Shaping a nanobody against a STAS domain-containing protein

The surface covered by this nanobody is largely helical, with methionine and leucine side chains lying among charged ones, and includes a neighboring strand near the N-terminus. It belongs to a STAS domain-containing protein from Bacillota. Every structure and binding outcome described here is predicted by computation, and none is measured.

Target sequence: MMKINVCNLDRFFQVVNSCEHPVKLVVSETSAEDLRGNVFVQNLLKDMQDGFTELNIETENSVDAMSLLRFMMEDGKNPEGCKDASLVTAA

Starting nanobody: QVQLQESGGGLVQAGGSLRLSCAASGNNISNFFMGWYRQAPGKEREFVAGIDEDETDYADSVKGRFTISRDNAKNTVYLQMNSLKPEDTAVYYCAAYDSEESGNYWGQGTQVTVSS

Backbone model:
């Protein structure tokens, strides 16, 4: 499981949707949902976003994991776009 | 928390080689994603190479010329740069991502200048 703090969810989901294997959003110890092609969950997360969004992700192989980790370094190099928090998250 | 310190940059003629080092302190980086990025004057910072325990990845512009490697005993990541071109001139930054704590870390950068 990797913990990620995502600024650009549109780009994140582009990477997720290109993965060959499930990319699961971990909601609880017993609940995880494959994000690939899950338009409802993806749109919900984008609509709720206020600054960075922390997600817990599970992947099945190292190639998909590398793609996501590379995204995380590239997303984090421009934190200015996620500095302003104006909405309260649902949690 | 992790501090990253790059070294090994300098001036080199086209066709030459350099080896960059990134020494990490403050934590063990064996489980981190480690990467090299570069920024040329007037351009955005771009990915060069990355390594995770299981995989390496390279930008298309450096494939076959650059090699990333890691020495976990020394807590250090390397970038071997061969067949250097003037287009490789940039400040090179070491990058680390801790997926357990969701932490990004960047070095201060080291200048690489390739003369024609």
């Amino acid at each position: 499981m990797m913990k990620i703090n995502v600024c650009n969810l549109d780009r994140f989901f582009q990477v997720v949707n290109s993965c060959e294997h499930p990319v699961k959003l971990v909601v609880s110890e017993t609940s995880a949902e494959d994000l690939r092609g899950n338009v409802f969950v993806q749109n919900l997360l984008k609509d709720m976003q206020d600054g960075f969004t922390e997600l817990n992700i599970e992947t099945e192989n190292s190639v998909d994991a590398m793609s996501l980790l590379r995204f995380m370094m590239e997303d984090g190099k421009n934190p200015e776009g996620c500095k302003d928090a104006s909405l309260v998250t649902a949690a | 928390q992790v501090q990253l310190q790059e070294s090994g940059g300098g001036l080199v003629q086209a066709g030459g080689s350099l080896r960059l080092s990134c020494a990490a302190s403050g934590n063990n980086i064996s489980n981190f994603f480690m990467g090299w990025y570069r920024q040329a004057p007037g351009k955005e910072r771009e990915f060069v190479a990355g390594i995770d325990e299981d995989e390496t990845d390279y930008a298309d512009s450096v494939k076959g010329r650059f090699t990333i490697s890691r020495d976990n005993a020394k807590n250090t990541v390397y970038l071997q740069m061969n067949s250097l071109k003037p287009e490789d001139t940039a400040v090179y930054y070491c990058a680390a991502y801790d997926s357990e704590e969701s932490g990004n870390y960047w070095g201060q950068g080291t200048q690489v200048t390739v003369s024609s």

Residues are numbered sequentially along each chain, not by an antibody scheme. Each mutant is made from and compared with the best design so far, called the template, which is initially the starting nanobody.

The first change is N104->P in the binder's CDR3, where asparagine hydrogen-bonds to the backbone of target M72. The mutant ranks far lower, and no reliable complex emerges. Proline cannot donate that bond and also restricts the backbone, either of which may matter in this version of the loop.

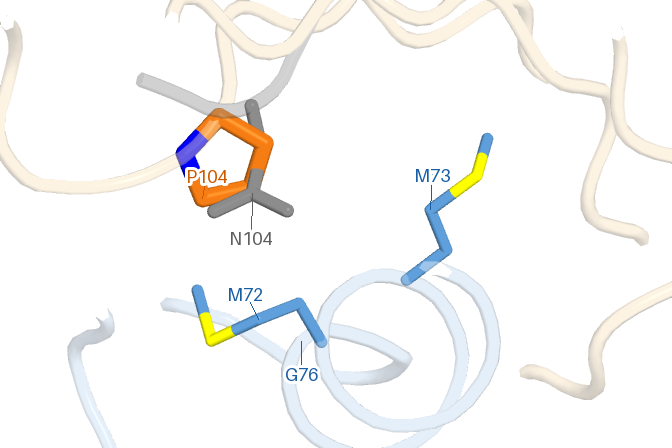
N104->P near target M72, M73 and G76, with the old side chain in gray, the new in orange and target residues in blue. Throughout, dashed lines are the polar contacts of just the one model drawn; the text counts only contacts that most of the models share.

In CDR1, F33->I replaces a ring resting on target M66, L69, R70 and M73. This is predicted to weaken binding greatly, leaving the nanobody's placement uncertain. Isoleucine is also hydrophobic, so the ring's breadth and shape probably count.

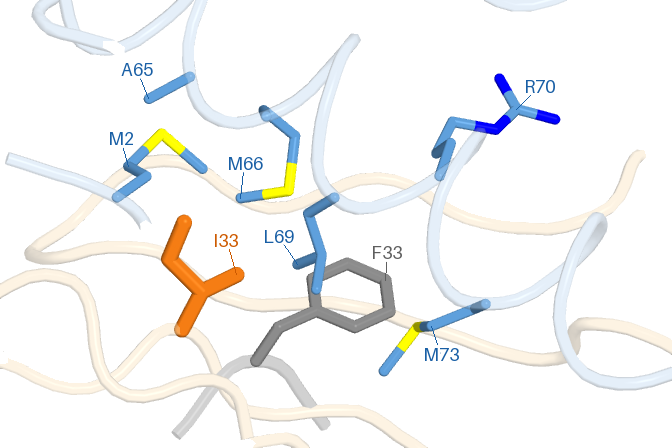
F33->I beside target M66, L69, R70 and M73.

Binder Y97, in CDR3, touches target I4, L69, M72 and M73 and hydrogen-bonds to the backbone of target K3. The change Y97->I is strongly disfavored by the calculation. No dependable pose results, perhaps because isoleucine cannot span helix and strand as tyrosine does.

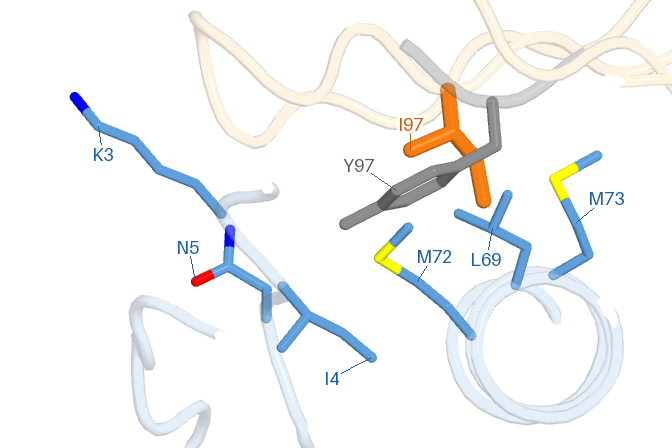
Y97->I among target K3, I4, L69, M72 and M73.

Y97->P puts proline in place of the same bridging tyrosine. This mutant is predicted to bind far worse and cannot be placed with confidence. Proline's short reach and lack of a hydroxyl are plausible causes.

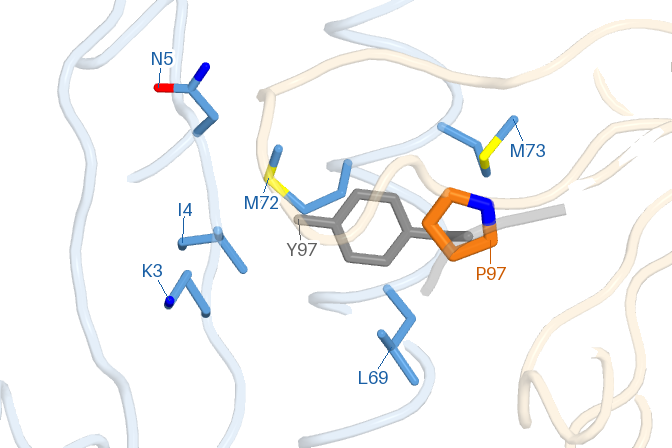
Y97->P overlaid on the template's pose, near target K3, I4, L69, M72 and M73.

With F33->R, a long, charged side chain replaces the binder's ring on target M66, L69, R70 and M73. The calculation ranks it far lower and finds no convincing arrangement. A positive charge presumably suits neither the nonpolar patch nor nearby target R70.

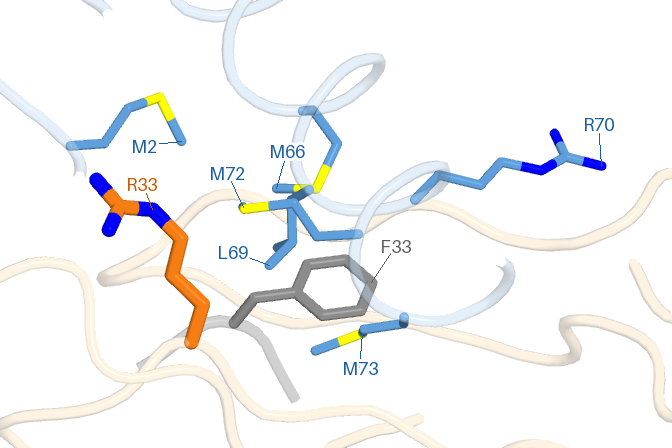
F33->R with target M66, L69, R70 and M73.

A95->V enlarges a small CDR3 residue that lies against target M73. It is predicted to be harmful. Valine keeps that contact, but binder Y97 loses its packing on target I4, suggesting that added bulk disturbs the neighboring fit.

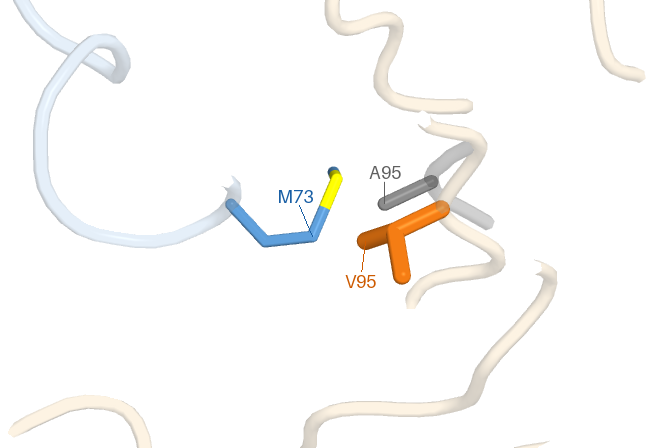
A95->V next to target M73.

A95->F swaps the same alanine, facing target M73, for an aromatic ring. Predicted binding weakens sharply, with no trustworthy pose. Together, the two substitutions suggest that this position has little spare room.

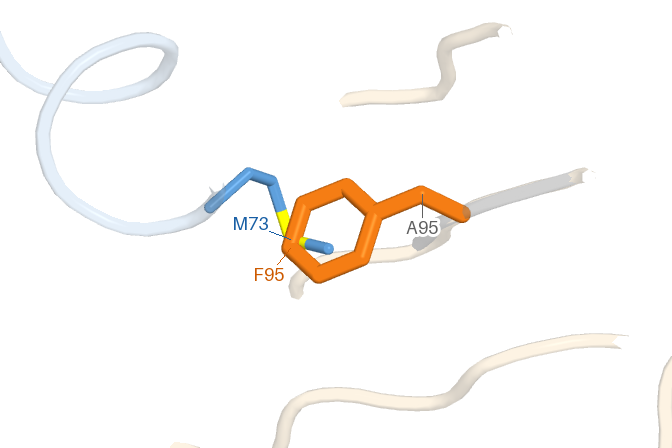
A95->F superimposed on the template's pose, beside target M73.

In CDR2, D52->Y replaces an aspartate lying against target M66 and L69. The mutant ranks higher and becomes the template. Tyrosine retains those contacts and adds target A65, probably covering this nonpolar stretch better than a carboxylate can. Nearby, binder E53 takes over from binder E55 in hydrogen-bonding to target S62, while E55 gains contact with target V63. Binder N104 trades its bond to target M72 for packing on M73.

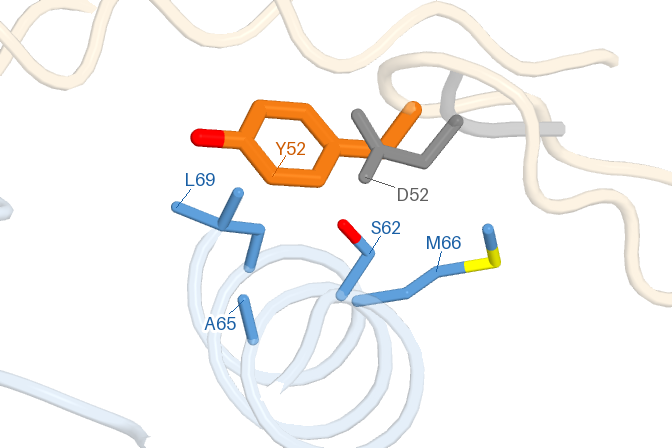
D52->Y alongside target S62, A65, M66 and L69.

S99->T adds a methyl group to a CDR3 serine that touches target M2 and pairs backbone to backbone with target K3. The change is predicted to strengthen binding and is carried forward. Threonine preserves those interactions and also reaches target L69, although binder Y37 loses contact with target E74. The methyl may fill space between strand and helix.

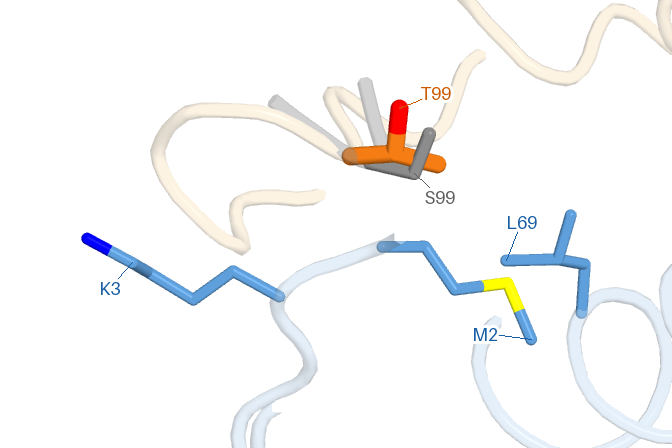
S99->T near target M2, K3 and L69.

In this template, binder Y97 still packs against target I4, L69, M72 and M73, but bonds to the backbone of target N5. Y97->T is disfavored by the calculation. Threonine touches only target M72, and binder F33 and S102 also lose some packing. Gains at binder Y37 and Y52 apparently cannot make up for the missing ring.

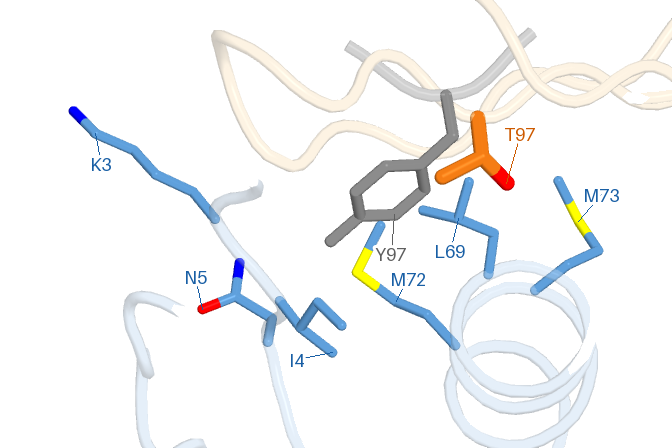
Y97->T with target I4, N5, L69, M72 and M73.

F33->Q substitutes a neutral amide for the binder's ring over target M66, L69, R70 and M73. It ranks far below the template. Glutamine still meets target M66 and L69 but loses R70 and M73, consistent with a need for a broad nonpolar face.

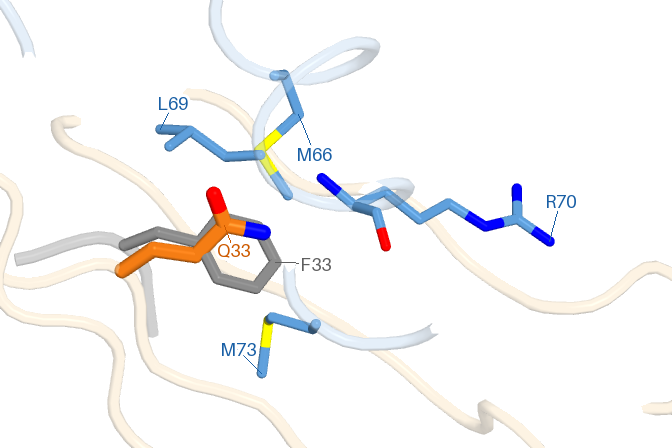
F33->Q facing target M66, L69, R70 and M73.

The next mutant combines G50->K and I51->S in CDR2 with D98->Y in CDR3. The original glycine and isoleucine only graze target M66, as the aspartate does target K3. The combination is predicted to be very harmful, and its bound arrangement is unresolved. Those faint contacts do not explain the result, and no single change can be blamed.

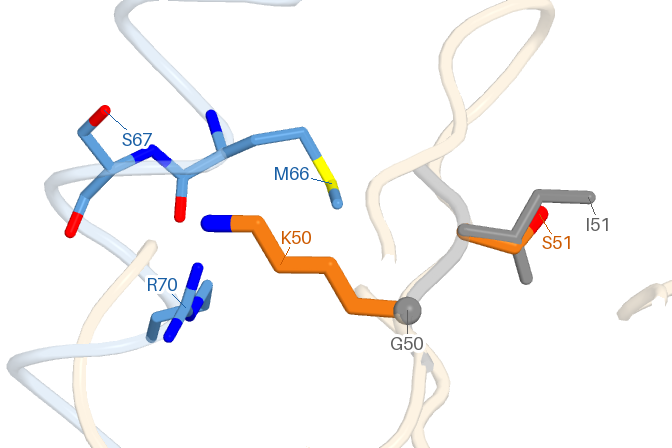
G50->K and I51->S overlaid on the template's pose, near target M66, S67 and R70.

F33->I now recurs in a binder carrying Y52 and T99, where the ring still covers target M66, L69, R70 and M73. Once more it is predicted to bind far worse, without a credible pose. The improvements elsewhere do not appear to make the ring dispensable.

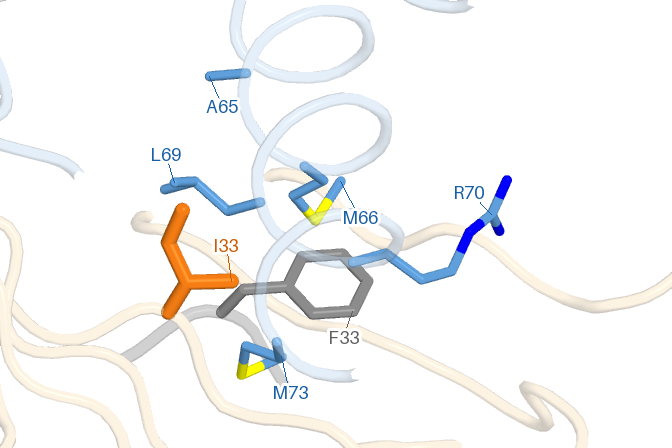
F33->I near target A65, M66, L69, R70 and M73.

S102->M lengthens a CDR3 residue that lies along target K3, I4 and N5. The mutant ranks lower. Methionine keeps those contacts and even adds target E54, so lost packing is not the explanation. Confining a long, flexible side chain here may cost more than it returns.

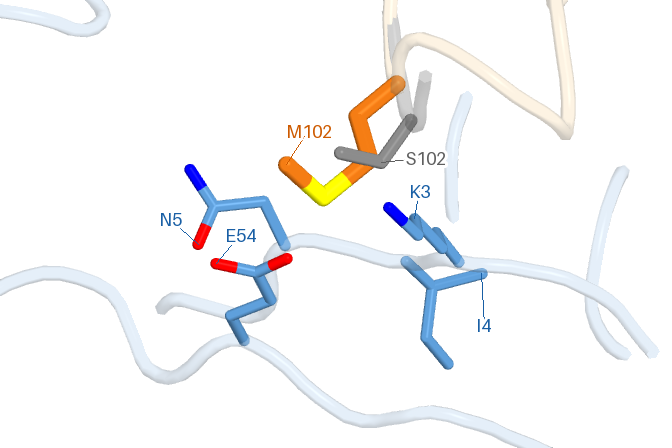
S102->M beside target K3, I4, N5 and E54.

D98->E extends a CDR3 aspartate that just brushes target K3, preserving its charge. The change is predicted to weaken binding. Glutamate makes no consistent target contact, while binder Y37 and Y97 gain hydrogen bonds to target E74 and K3, respectively. The contacts leave this outcome unexplained.

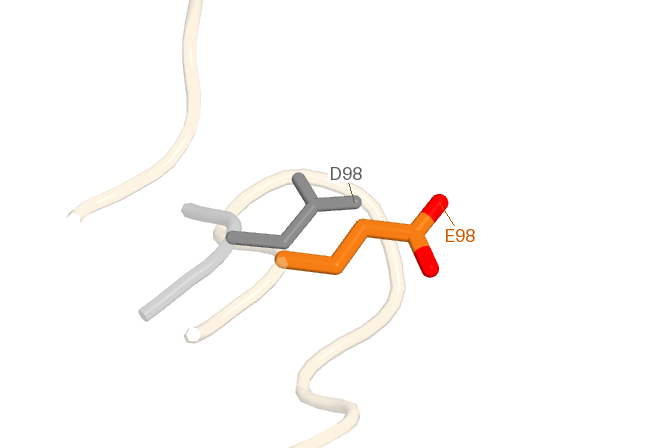
D98->E, with no target residue near enough to be drawn.

D57->K reverses the charge of a CDR2 residue that forms a salt bridge with target R70. The calculation disfavors it. Lysine rests on target M66 but brings its positive charge close to R70, likely turning attraction into repulsion.

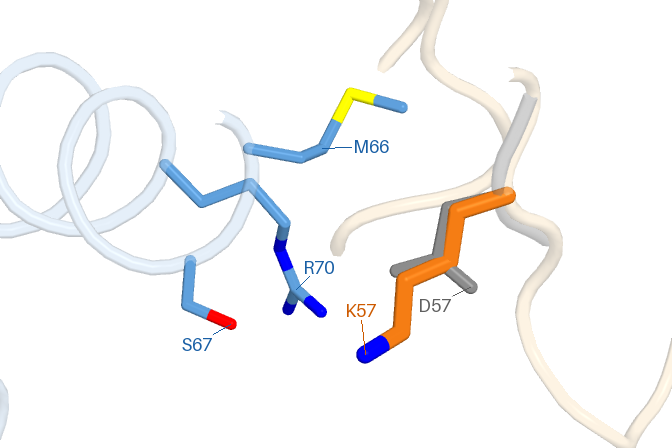
D57->K with target M66, S67 and R70.

Another mutant joins E55->R, S102->G and N104->P. In the template, the binder's glutamate touches target S62, V63 and M66, its serine touches target K3, I4 and N5, and its asparagine touches target M73. The combination is predicted to bind better and becomes the template. Arginine contacts only target S62, proline stays against target M73, and binder G102 and E101 form backbone hydrogen bonds to target N5.

Closer backbone pairing with the strand may explain the gain, though no change can be credited alone. Proline, so strongly disfavored in the starting nanobody, may be tolerated because the asparagine's bond to target M72 is already gone, or because the nearby glycine lets the loop adjust.

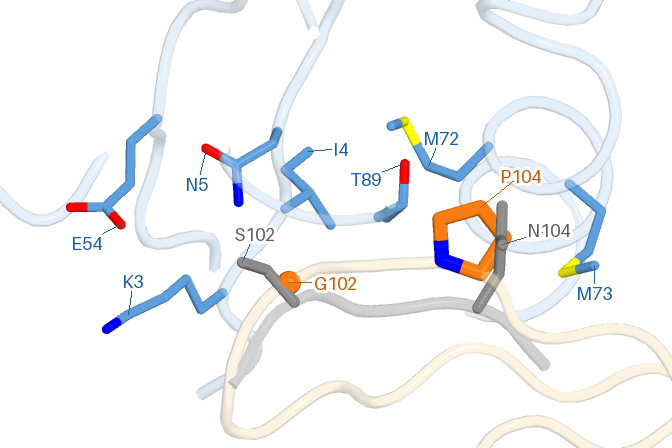
S102->G and N104->P near target K3, I4, N5, M72 and M73.

N28->S in CDR1 comes with the reversions R55->E and T99->S. Binder N28 has no persistent target contact, R55 touches target S62, and T99 packs against target M2 and L69 while pairing with the target backbone at K3. This mutant ranks far lower. Binder S28 remains uninvolved, E55 regains target V63 and M66, and S99 keeps target K3 and L69 but loses M2. Among other shifts, binder Y97 loses target I4 and binder E101 loses its bond to target N5. A looser hold on the strand is a plausible cause, but the individual effects cannot be separated.

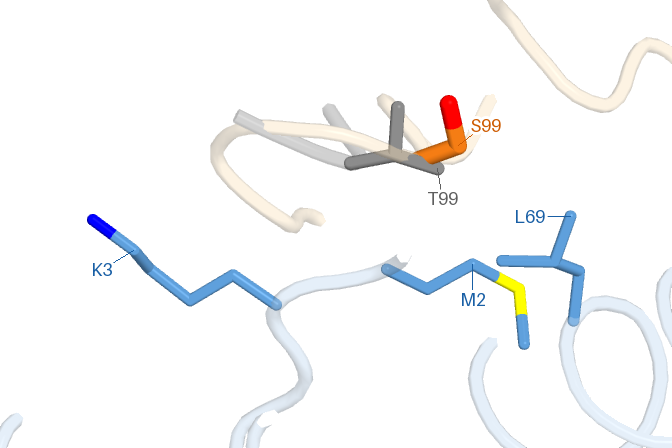
T99->S beside target M2, K3 and L69.

The best design overall carries D52->Y, E55->R, S99->T, S102->G and N104->P. It ranks far higher than the starting nanobody, and its interface is confidently predicted.

Final nanobody: QVQLQESGGGLVQAGGSLRLSCAASGNNISNFFMGWYRQAPGKEREFVAGIYEDRTDYADSVKGRFTISRDNAKNTVYLQMNSLKPEDTAVYYCAAYDTEEGGPYWGQGTQVTVSS

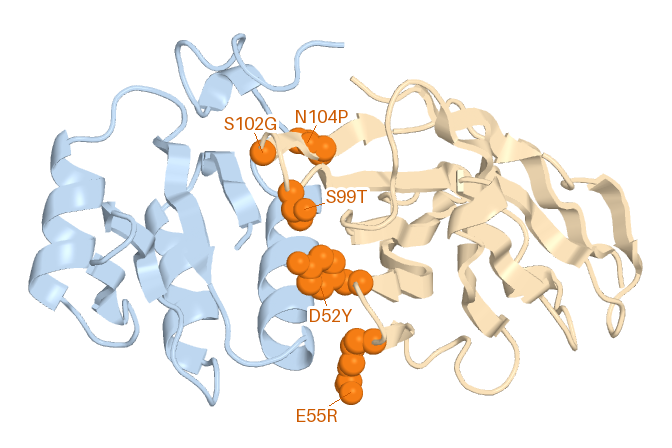
The whole final complex, with the target in pale blue, the binder in pale orange and side chains that differ from the start as orange spheres.

Against this target, the predictions favor a binder that covers the nonpolar helical face with aromatic rings. Binder F33 spreads over target M66, L69, R70 and M73, Y52 covers target A65, M66 and L69, and Y97 bridges helix and strand. They also favor a small alanine at binder position 95 and a negative charge at 57, opposite target R70. Along the strand, they prefer threonine at binder position 99 and backbone hydrogen bonds to target K3 and N5, with binder R55, G102 and P104 supported only as a set. The changes to avoid, by these calculations, are removing the binder's rings at 33 or 97, adding bulk at 95 or 102, lengthening the aspartate at 98, and placing a positive charge beside target R70.